The target is a KTSC domain-containing protein from Bacteroidota.

Target sequence: MPSSVVLRINYHLELKALTVTFISGEIYLYENVPEKIYKEFKASVSKGNYLNRKIKKCYRAKKVL

Starting binder, a nanobody numbered sequentially along its chain: QVKLEESGGGSVQTGGSLRLTCAASGRTSSLVASGWFRQAPGKEREFVSGILPHVGRTGYADSVKGRFTISRDNAKNTVDLQMNSLKPEDTAIYYCAAMNNFDTVSRPEKYAYWGQGTQVTVSS

In silico complex, binder last:
């Protein structure tokens, strides 16, 4: 996994694909992420903490960029 | 089930520009990423640029950043590579490629479909 500093998150509803862009410029894609999880992630106080405790534990990642 | 065809290659002087187009046909709705790769004589195929339309993001090899721009026209099922400020070292056969499962866009082995290539020659 790259630096824990999350720069941006994006979500594609139809594909249920969550993307996380890190300050390094790397982009990881998580498949099969429900919209509810994306909304909770977007609203979280600490994106790094939510990513580590929830996203990484429940969904497989692929580095896309 | 997907065919890719490159066009727009040719010869140009140093400092010139070319626009390459990759036209996709067949079952294109399954494609999740497109990329451009190039191969110079005696060298391995290398990543030039990639686009993930669903992510809204693009990537570039360091050697072309600021000079090349990748773009996609979803209505036409085309992916273009605008190449500006061309240098002799950009001379190569350029290949477009497409991916049907999300993975790292800079890795050629992750691409399922490839075009036949178009020659770009940049003279001094």
């Amino acid at each position: 996994m790259p630096s824990s500093v999350v720069l941006r998150i994006n979500y594609h509803l139809e594909l249920k694909a969550l993307t996380v862009t890190f300050i390094s410029g790397e982009i990881y894609l998580y498949e099969n992420v429900p919209e509810k999880i994306y909304k909770e992630f977007k609203a979280s106080v600490s994106k790094g903490n939510y990513l580590n405790r929830k996203i990484k534990k429940c969904y497989r990642a692929k580095k896309v960029l | 089930q997907v065919k890719l065809e490159e066009s727009g290659g040719g010869s140009v002087q140093t400092g010139g520009s070319l626009r390459l187009t990759c036209a996709a046909s067949g079952r294109t709705s399954s494609l999740v990423a497109s990329g451009w790769f190039r191969q110079a004589p005696g060298k391995e195929r290398e990543f030039v640029s990639g686009i993930l339309p669903h992510v809204g993001r693009t990537g570039y090899a360091d050697s072309v950043k600021g000079r090349f721009t990748i773009s996609r026209d979803n209505a036409k099922n085309t992916v273009d590579l605008q190449m500006n400020s061309l240098k002799p070292e950009d001379t190569a056969i350029y290949y477009c490629a497409a991916m049907n499962n999300f993975d790292t866009v800079s890795r050629p082995e992750k691409y399922a479909y490839w075009g036949q290539g178009t020659q770009v020659t940049v003279s001094s």

All structures and binding outcomes here are computed predictions, not measurements.

## Round 1: positions 57 and 102

Problem: Is the binder with R57→P and F102→V predicted to bind more strongly?

Solution: No, it is predicted to be weaker, and the starting design remains the baseline. In that design, R57 of CDR2 hydrogen-bonds to target T21 and lies against I27, while F102 of CDR3 rests on target L15 and L29. Proline cannot donate that hydrogen bond, and valine is much shorter than phenylalanine. The variant has no reliable placement on the target, and either replacement could be responsible.

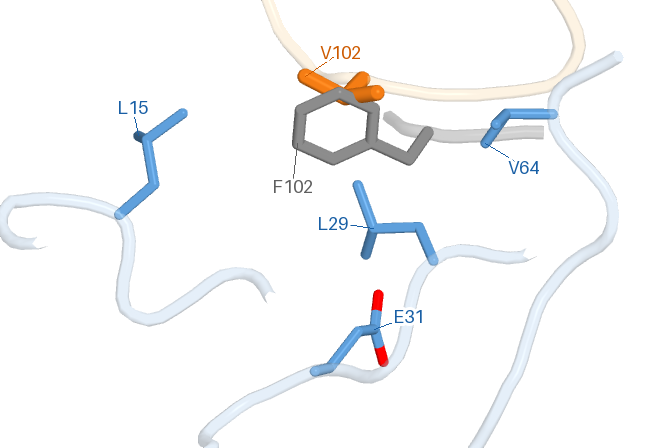
F102→V near target L15, L29, E31 and V64, with the old side chain gray, the new one orange and target residues blue. The close-ups each come from a single predicted structure, whose polar contacts are dashed; a bond that most other predictions lack is treated as absent in the text.

## Round 2: positions 58 and 103

Problem: Could T58→V in CDR2 and D103→S in CDR3 boost predicted binding?

Solution: Yes, they likely do, and both enter the baseline. Before and after, position 58 only grazes target L65, and position 103 only brushes target K63 and V64. The backbone hydrogen bond from binder F102 to target K62 even disappears. The pair removes a hydroxyl and a negative charge from the rim of the interface, but the contacts do not explain the gain.

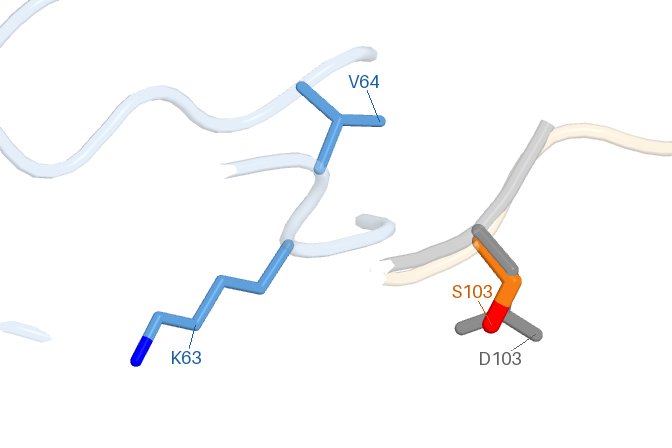
D103→S beside target K63 and V64.

## Round 3: position 102

Problem: Can you tell whether F102→W improves predicted affinity?

Solution: No, predicted affinity is about steady, so F102 stays. In the baseline, its ring sits on target L29 and V64. Tryptophan keeps these contacts and reaches target L15 and E31 as well. There is evidently room for the larger ring, though touching more of the target brings no clear benefit here.

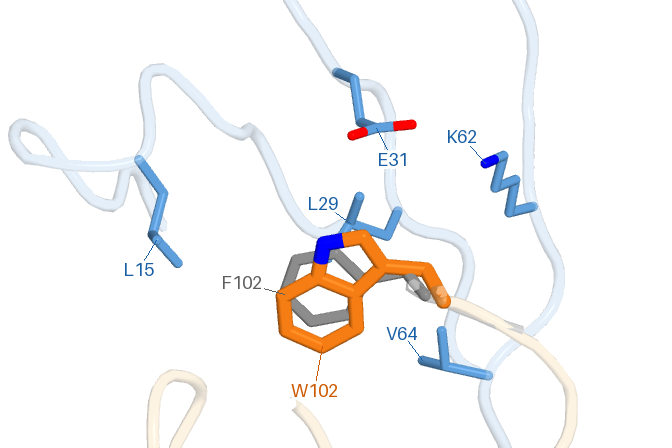
F102→W among target L15, L29, E31, K62 and V64.

## Round 4: positions 52 and 105

Problem: Is the variant with L52→F and V105→I a stronger binder in the prediction?

Solution: No, it is modelled as weaker, and neither replacement is kept. Binder L52 in CDR2 lies against target V64 and L65, whereas phenylalanine holds only V64. In CDR3, I105 preserves the backbone hydrogen bond that V105 makes with target V64, but it too loses L65. Poorer hydrophobic packing on the target's last residue may account for the drop.

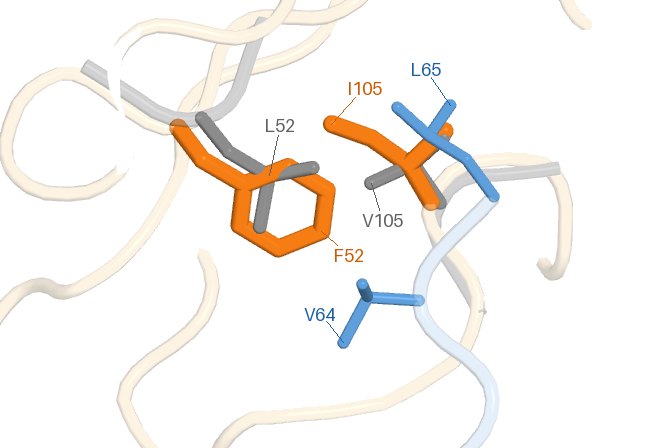
V105→I and L52→F next to target V64 and L65.

## Round 5: position 102

Problem: Could F102→V on its own strengthen predicted binding?

Solution: No, it likely reduces binding sharply, and the baseline keeps F102. Phenylalanine covers target L29 and V64, but with valine the binder finds no dependable pose. Both side chains are hydrophobic, so the loss probably reflects the reach and broad face of the aromatic ring. This replacement may also have been enough to cause the decline in round 1.

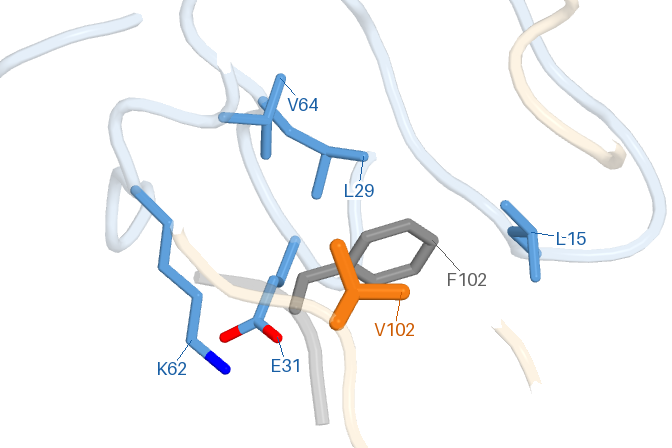
F102→V amid target L15, L29, E31, K62 and V64.

## Round 6: positions 52 and 101

Problem: Would you say that L52→I with N101→E improves predicted affinity?

Solution: No, predicted affinity drops steeply, and the baseline stands. Isoleucine touches target V64 and L65 just as leucine does, and position 101 in CDR3 has no lasting target contact as either residue. The contacts leave the loss unexplained. Branching nearer the backbone or the new negative charge might disturb the loops, but this round cannot separate them.

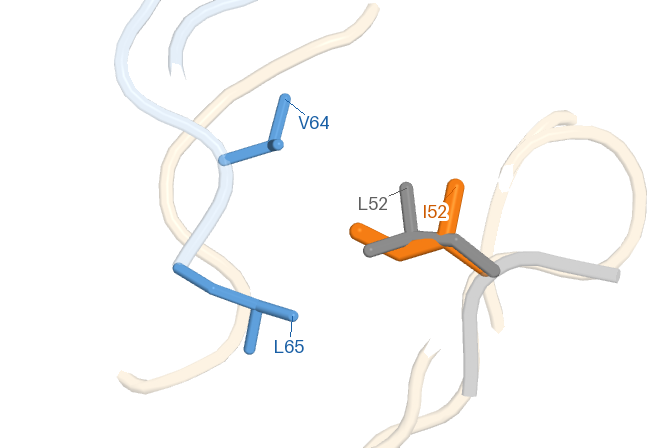
L52→I against target V64 and L65.

## Round 7: position 57

Problem: Is the R57→G variant expected to be a stronger binder?

Solution: No, it is expected to be weaker, so R57 stays. Arginine brings its positive charge close to target R8, but it also packs against target I27. Glycine removes the charge and merely skims I27 and L65. Elsewhere, binder H54 loses target L15, F102 loses target V64, and T104 loses its backbone-to-backbone hydrogen bond with target K63. Lost packing and a looser loop seem to outweigh any relief from repulsion.

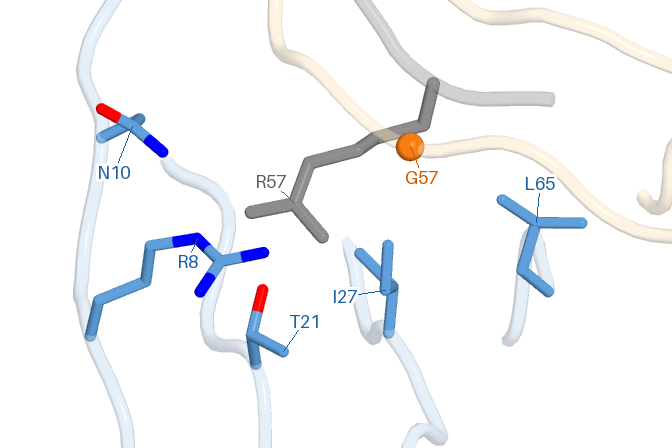
R57→G near target R8, N10, T21, I27 and L65.

## Round 8: position 55

Problem: Could V55→I in CDR2 boost the binder's predicted hold on the target?

Solution: Yes, it likely boosts binding, and I55 joins the baseline. Valine rests on target T19. Isoleucine, one carbon larger and similarly branched, keeps that contact and extends to target H12. Both target residues lie in strands, and the extra carbon plausibly fills a small gap over them.

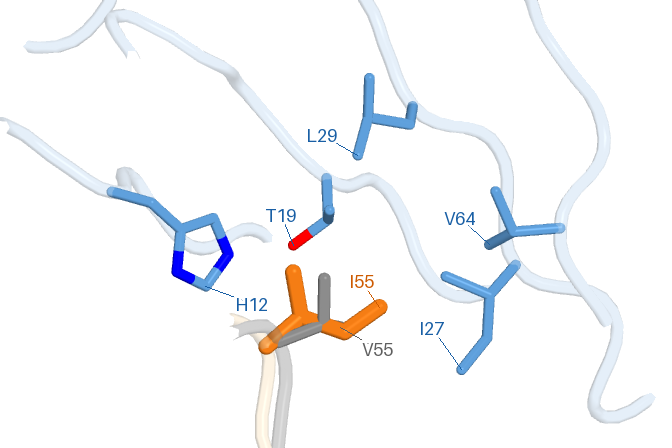
V55→I among target H12, T19, I27, L29 and V64.

## Round 9: positions 57 and 102

Problem: Can you tell whether R57→V together with F102→W raises predicted affinity?

Solution: Yes, predicted affinity improves, and both are carried forward. Valine removes the positive charge near target R8 while keeping I27 and adding L65, so it supplies the packing that glycine lacked. Tryptophan retains target L15, L29 and V64 and adds E31 and K62. Binder I55 gains target L29, although binder L52 and V105 lose L65, and H54 loses L15.

Tryptophan alone made little difference in round 3, which hints that valine matters. The baseline has changed since then, however, so the credit belongs to the pair.

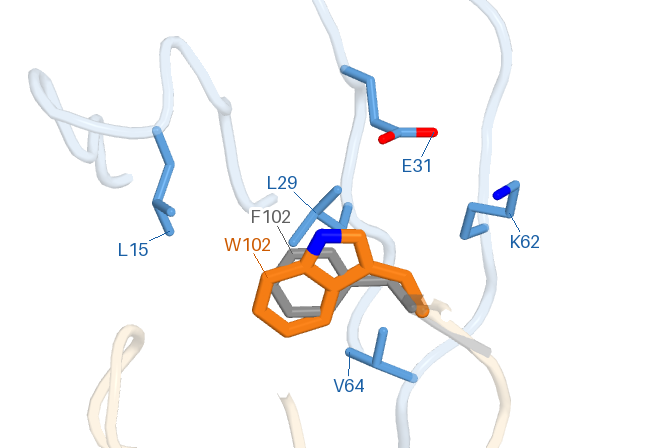
F102→W with target L15, L29, E31, K62 and V64.

## Round 10: position 55

Problem: Is the I55→F variant a stronger binder, as modelled?

Solution: No, it is predicted to be weaker, and I55 remains. Phenylalanine keeps isoleucine's contacts with target H12, T19 and L29 and spreads onto N10, Y11 and A17. Binder H54 gains target H12 and L15, while W102 loses target K62. The ring may be nudging the binder out of its best fit, so a wider footprint need not be a better one.

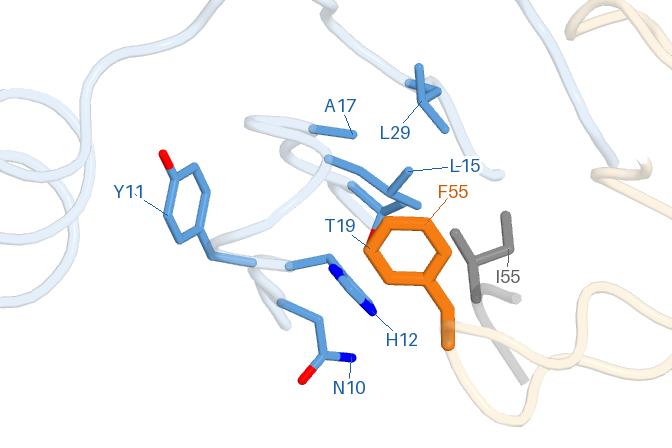
I55→F among target N10, Y11, H12, L15, A17, T19 and L29.

## Round 11: position 105

Problem: Could V105→I by itself boost predicted binding?

Solution: No, binding likely stays level, and the baseline keeps valine. Both residues make the backbone hydrogen bond with target V64, and isoleucine also touches target L65. The backbone probably matters more here than the extra carbon. This casts suspicion on L52→F in round 4, though that round had a different baseline.

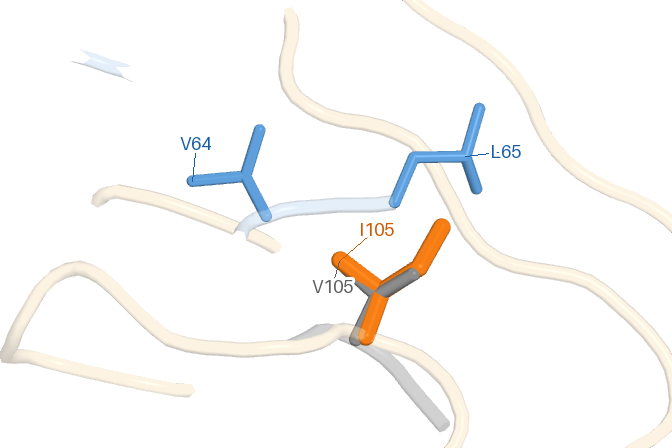
V105→I beside target V64 and L65.

## Round 12: position 55

Problem: Would you expect I55→W to improve affinity?

Solution: No, predicted affinity falls a long way, so I55 is retained. Isoleucine fits against target H12, T19 and L29, but the tryptophan variant cannot be placed with confidence. From isoleucine to phenylalanine to tryptophan, the predictions worsen as the side chain grows, which suggests that this spot has little room or suits flat rings poorly.

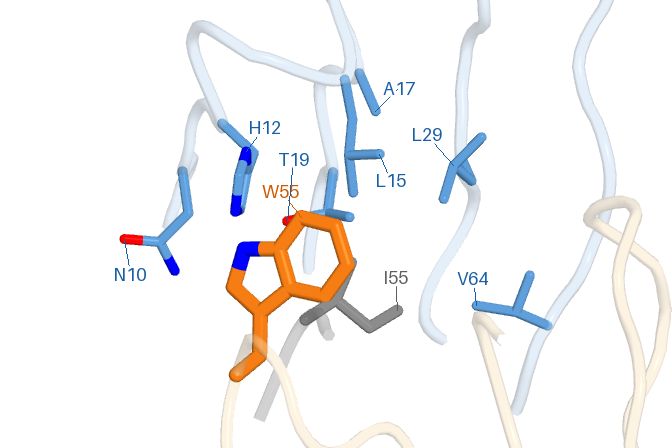
I55→W near target N10, H12, L15, A17, T19, L29 and V64.

## Round 13: position 59

Problem: Is the G59→F variant predicted to be a stronger binder?

Solution: No, it is predicted to be far weaker, and G59 stays. This CDR2 glycine makes only glancing contact with target L65, and with phenylalanine no convincing pose emerges. The ring may crowd the end of the target chain, or the binder may need glycine's backbone freedom here.

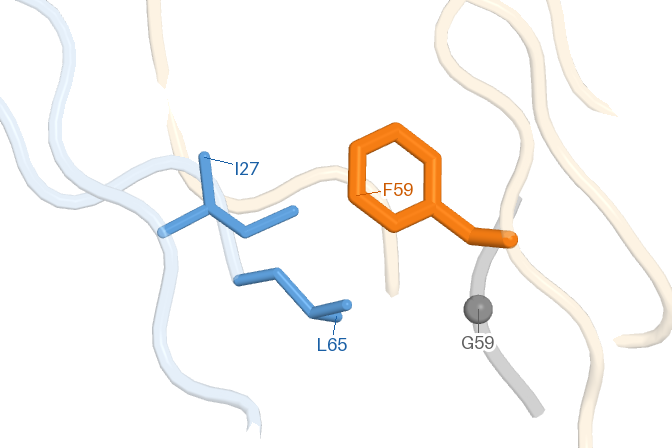
G59→F near target I27 and L65.

## Round 14: positions 52 and 103

Problem: Could L52→G and S103→P together boost predicted binding?

Solution: No, they likely reduce it greatly, and the baseline is unchanged. The variant has no trustworthy pose. Glycine removes the side chain that leans on target V64. S103 hardly meets target K63 and V64, but proline would constrain the backbone just ahead of binder T104 and V105, which hydrogen-bond to that strand. Either change could do the damage.

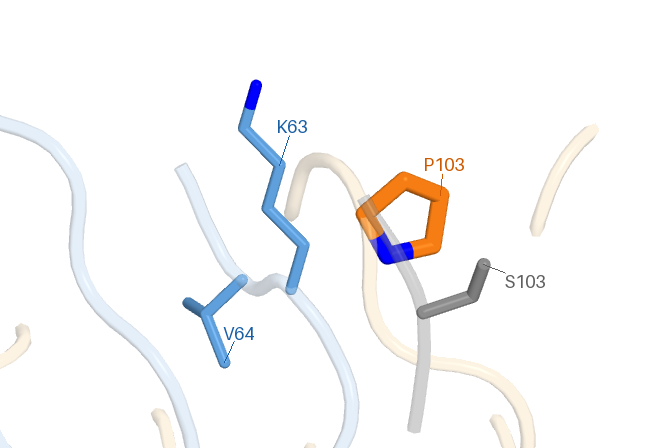
S103→P beside target K63 and V64.

## Round 15: positions 55 and 103

Problem: Can you say whether I55→N with S103→K improves predicted affinity?

Solution: No, predicted affinity drops heavily, and both replacements are discarded. The binder's position becomes uncertain. Asparagine puts a polar amide where isoleucine packs against target H12, T19 and L29. Lysine brings a positive charge where serine brushes target K63, itself positive. Lost hydrophobic packing and repulsion are both plausible, and neither is tested alone.

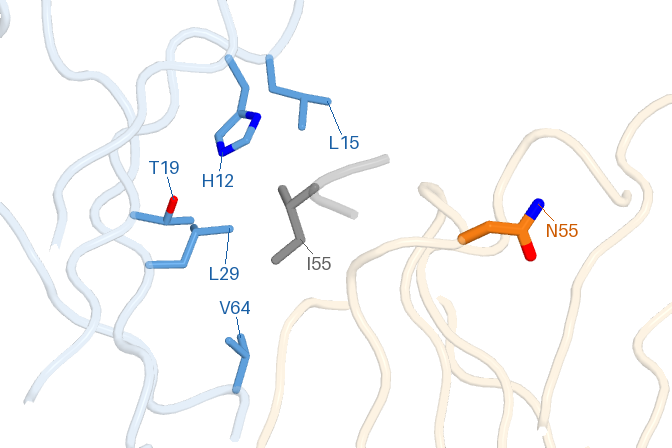
I55→N, laid onto the earlier design's pose, with target H12, L15, T19, L29 and V64.

## Round 16: positions 57 and 59

Problem: Is the variant with V57→F and G59→D a stronger binder in the prediction?

Solution: No, it is modelled as much weaker, and the baseline holds. Binder V57 spans target I27 and L65, whereas phenylalanine keeps only I27. Aspartate presses on L65 where glycine scarcely reached it, setting a charge against a hydrophobic residue. That mismatch, or simply the loss of glycine as in round 13, could explain the result, but F57 may contribute too.

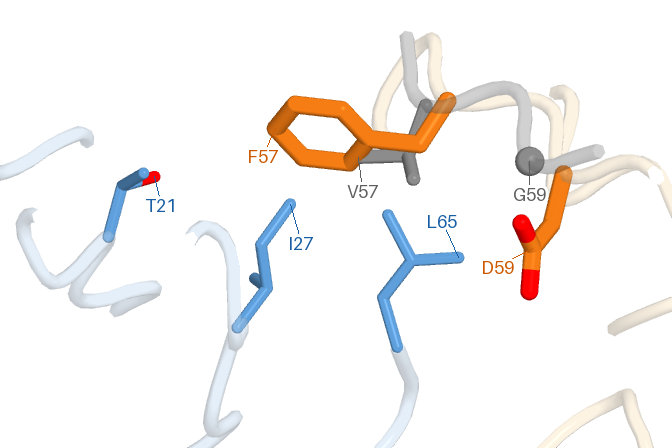
V57→F and G59→D near target T21, I27 and L65.

## What this target wants

The best design is the baseline reached in round 9. It carries V55→I, R57→V, T58→V, F102→W and D103→S, has a confidently modelled interface, and is predicted to bind far better than the start.

Final sequence: QVKLEESGGGSVQTGGSLRLTCAASGRTSSLVASGWFRQAPGKEREFVSGILPHIGVVGYADSVKGRFTISRDNAKNTVDLQMNSLKPEDTAIYYCAAMNNWSTVSRPEKYAYWGQGTQVTVSS

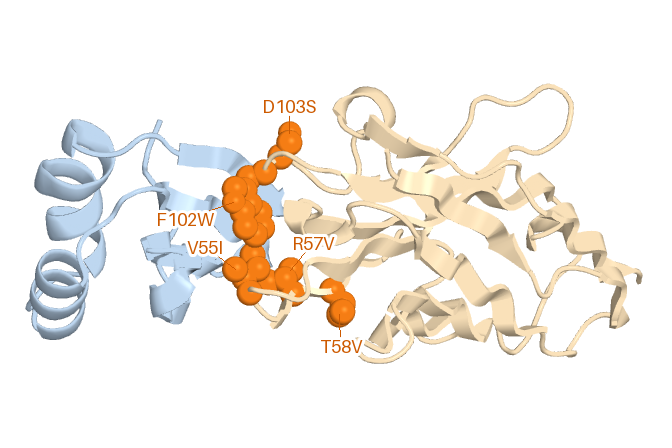
The whole final complex, with the target pale blue, the binder pale orange and side chains that differ from the start as orange spheres.

The predictions favor a binder that covers the target's strands with well-fitted hydrophobic side chains. In CDR3, position 102 needs a large aromatic residue, phenylalanine or tryptophan, over target L29 and V64. Binder T104 and V105 pair through their backbones with target K63 and V64, and position 105 accepts valine or isoleucine. In CDR2, the preference is for compact aliphatic residues: isoleucine at 55 on target H12, T19 and L29, valine at 57 on target I27 and L65, and leucine at 52 on target V64. Glycine at binder position 59 is best kept, as are V58 and S103, which helped as a pair.

The predictions argue against aromatic rings at binder positions 55 and 59, glycine at 57 and shrinking 102 to valine. With less certainty, because these changes came only in pairs, they discourage replacing L52, proline or phenylalanine at 57, asparagine at 55, a negative charge at 59 or 101, and proline or lysine at 103.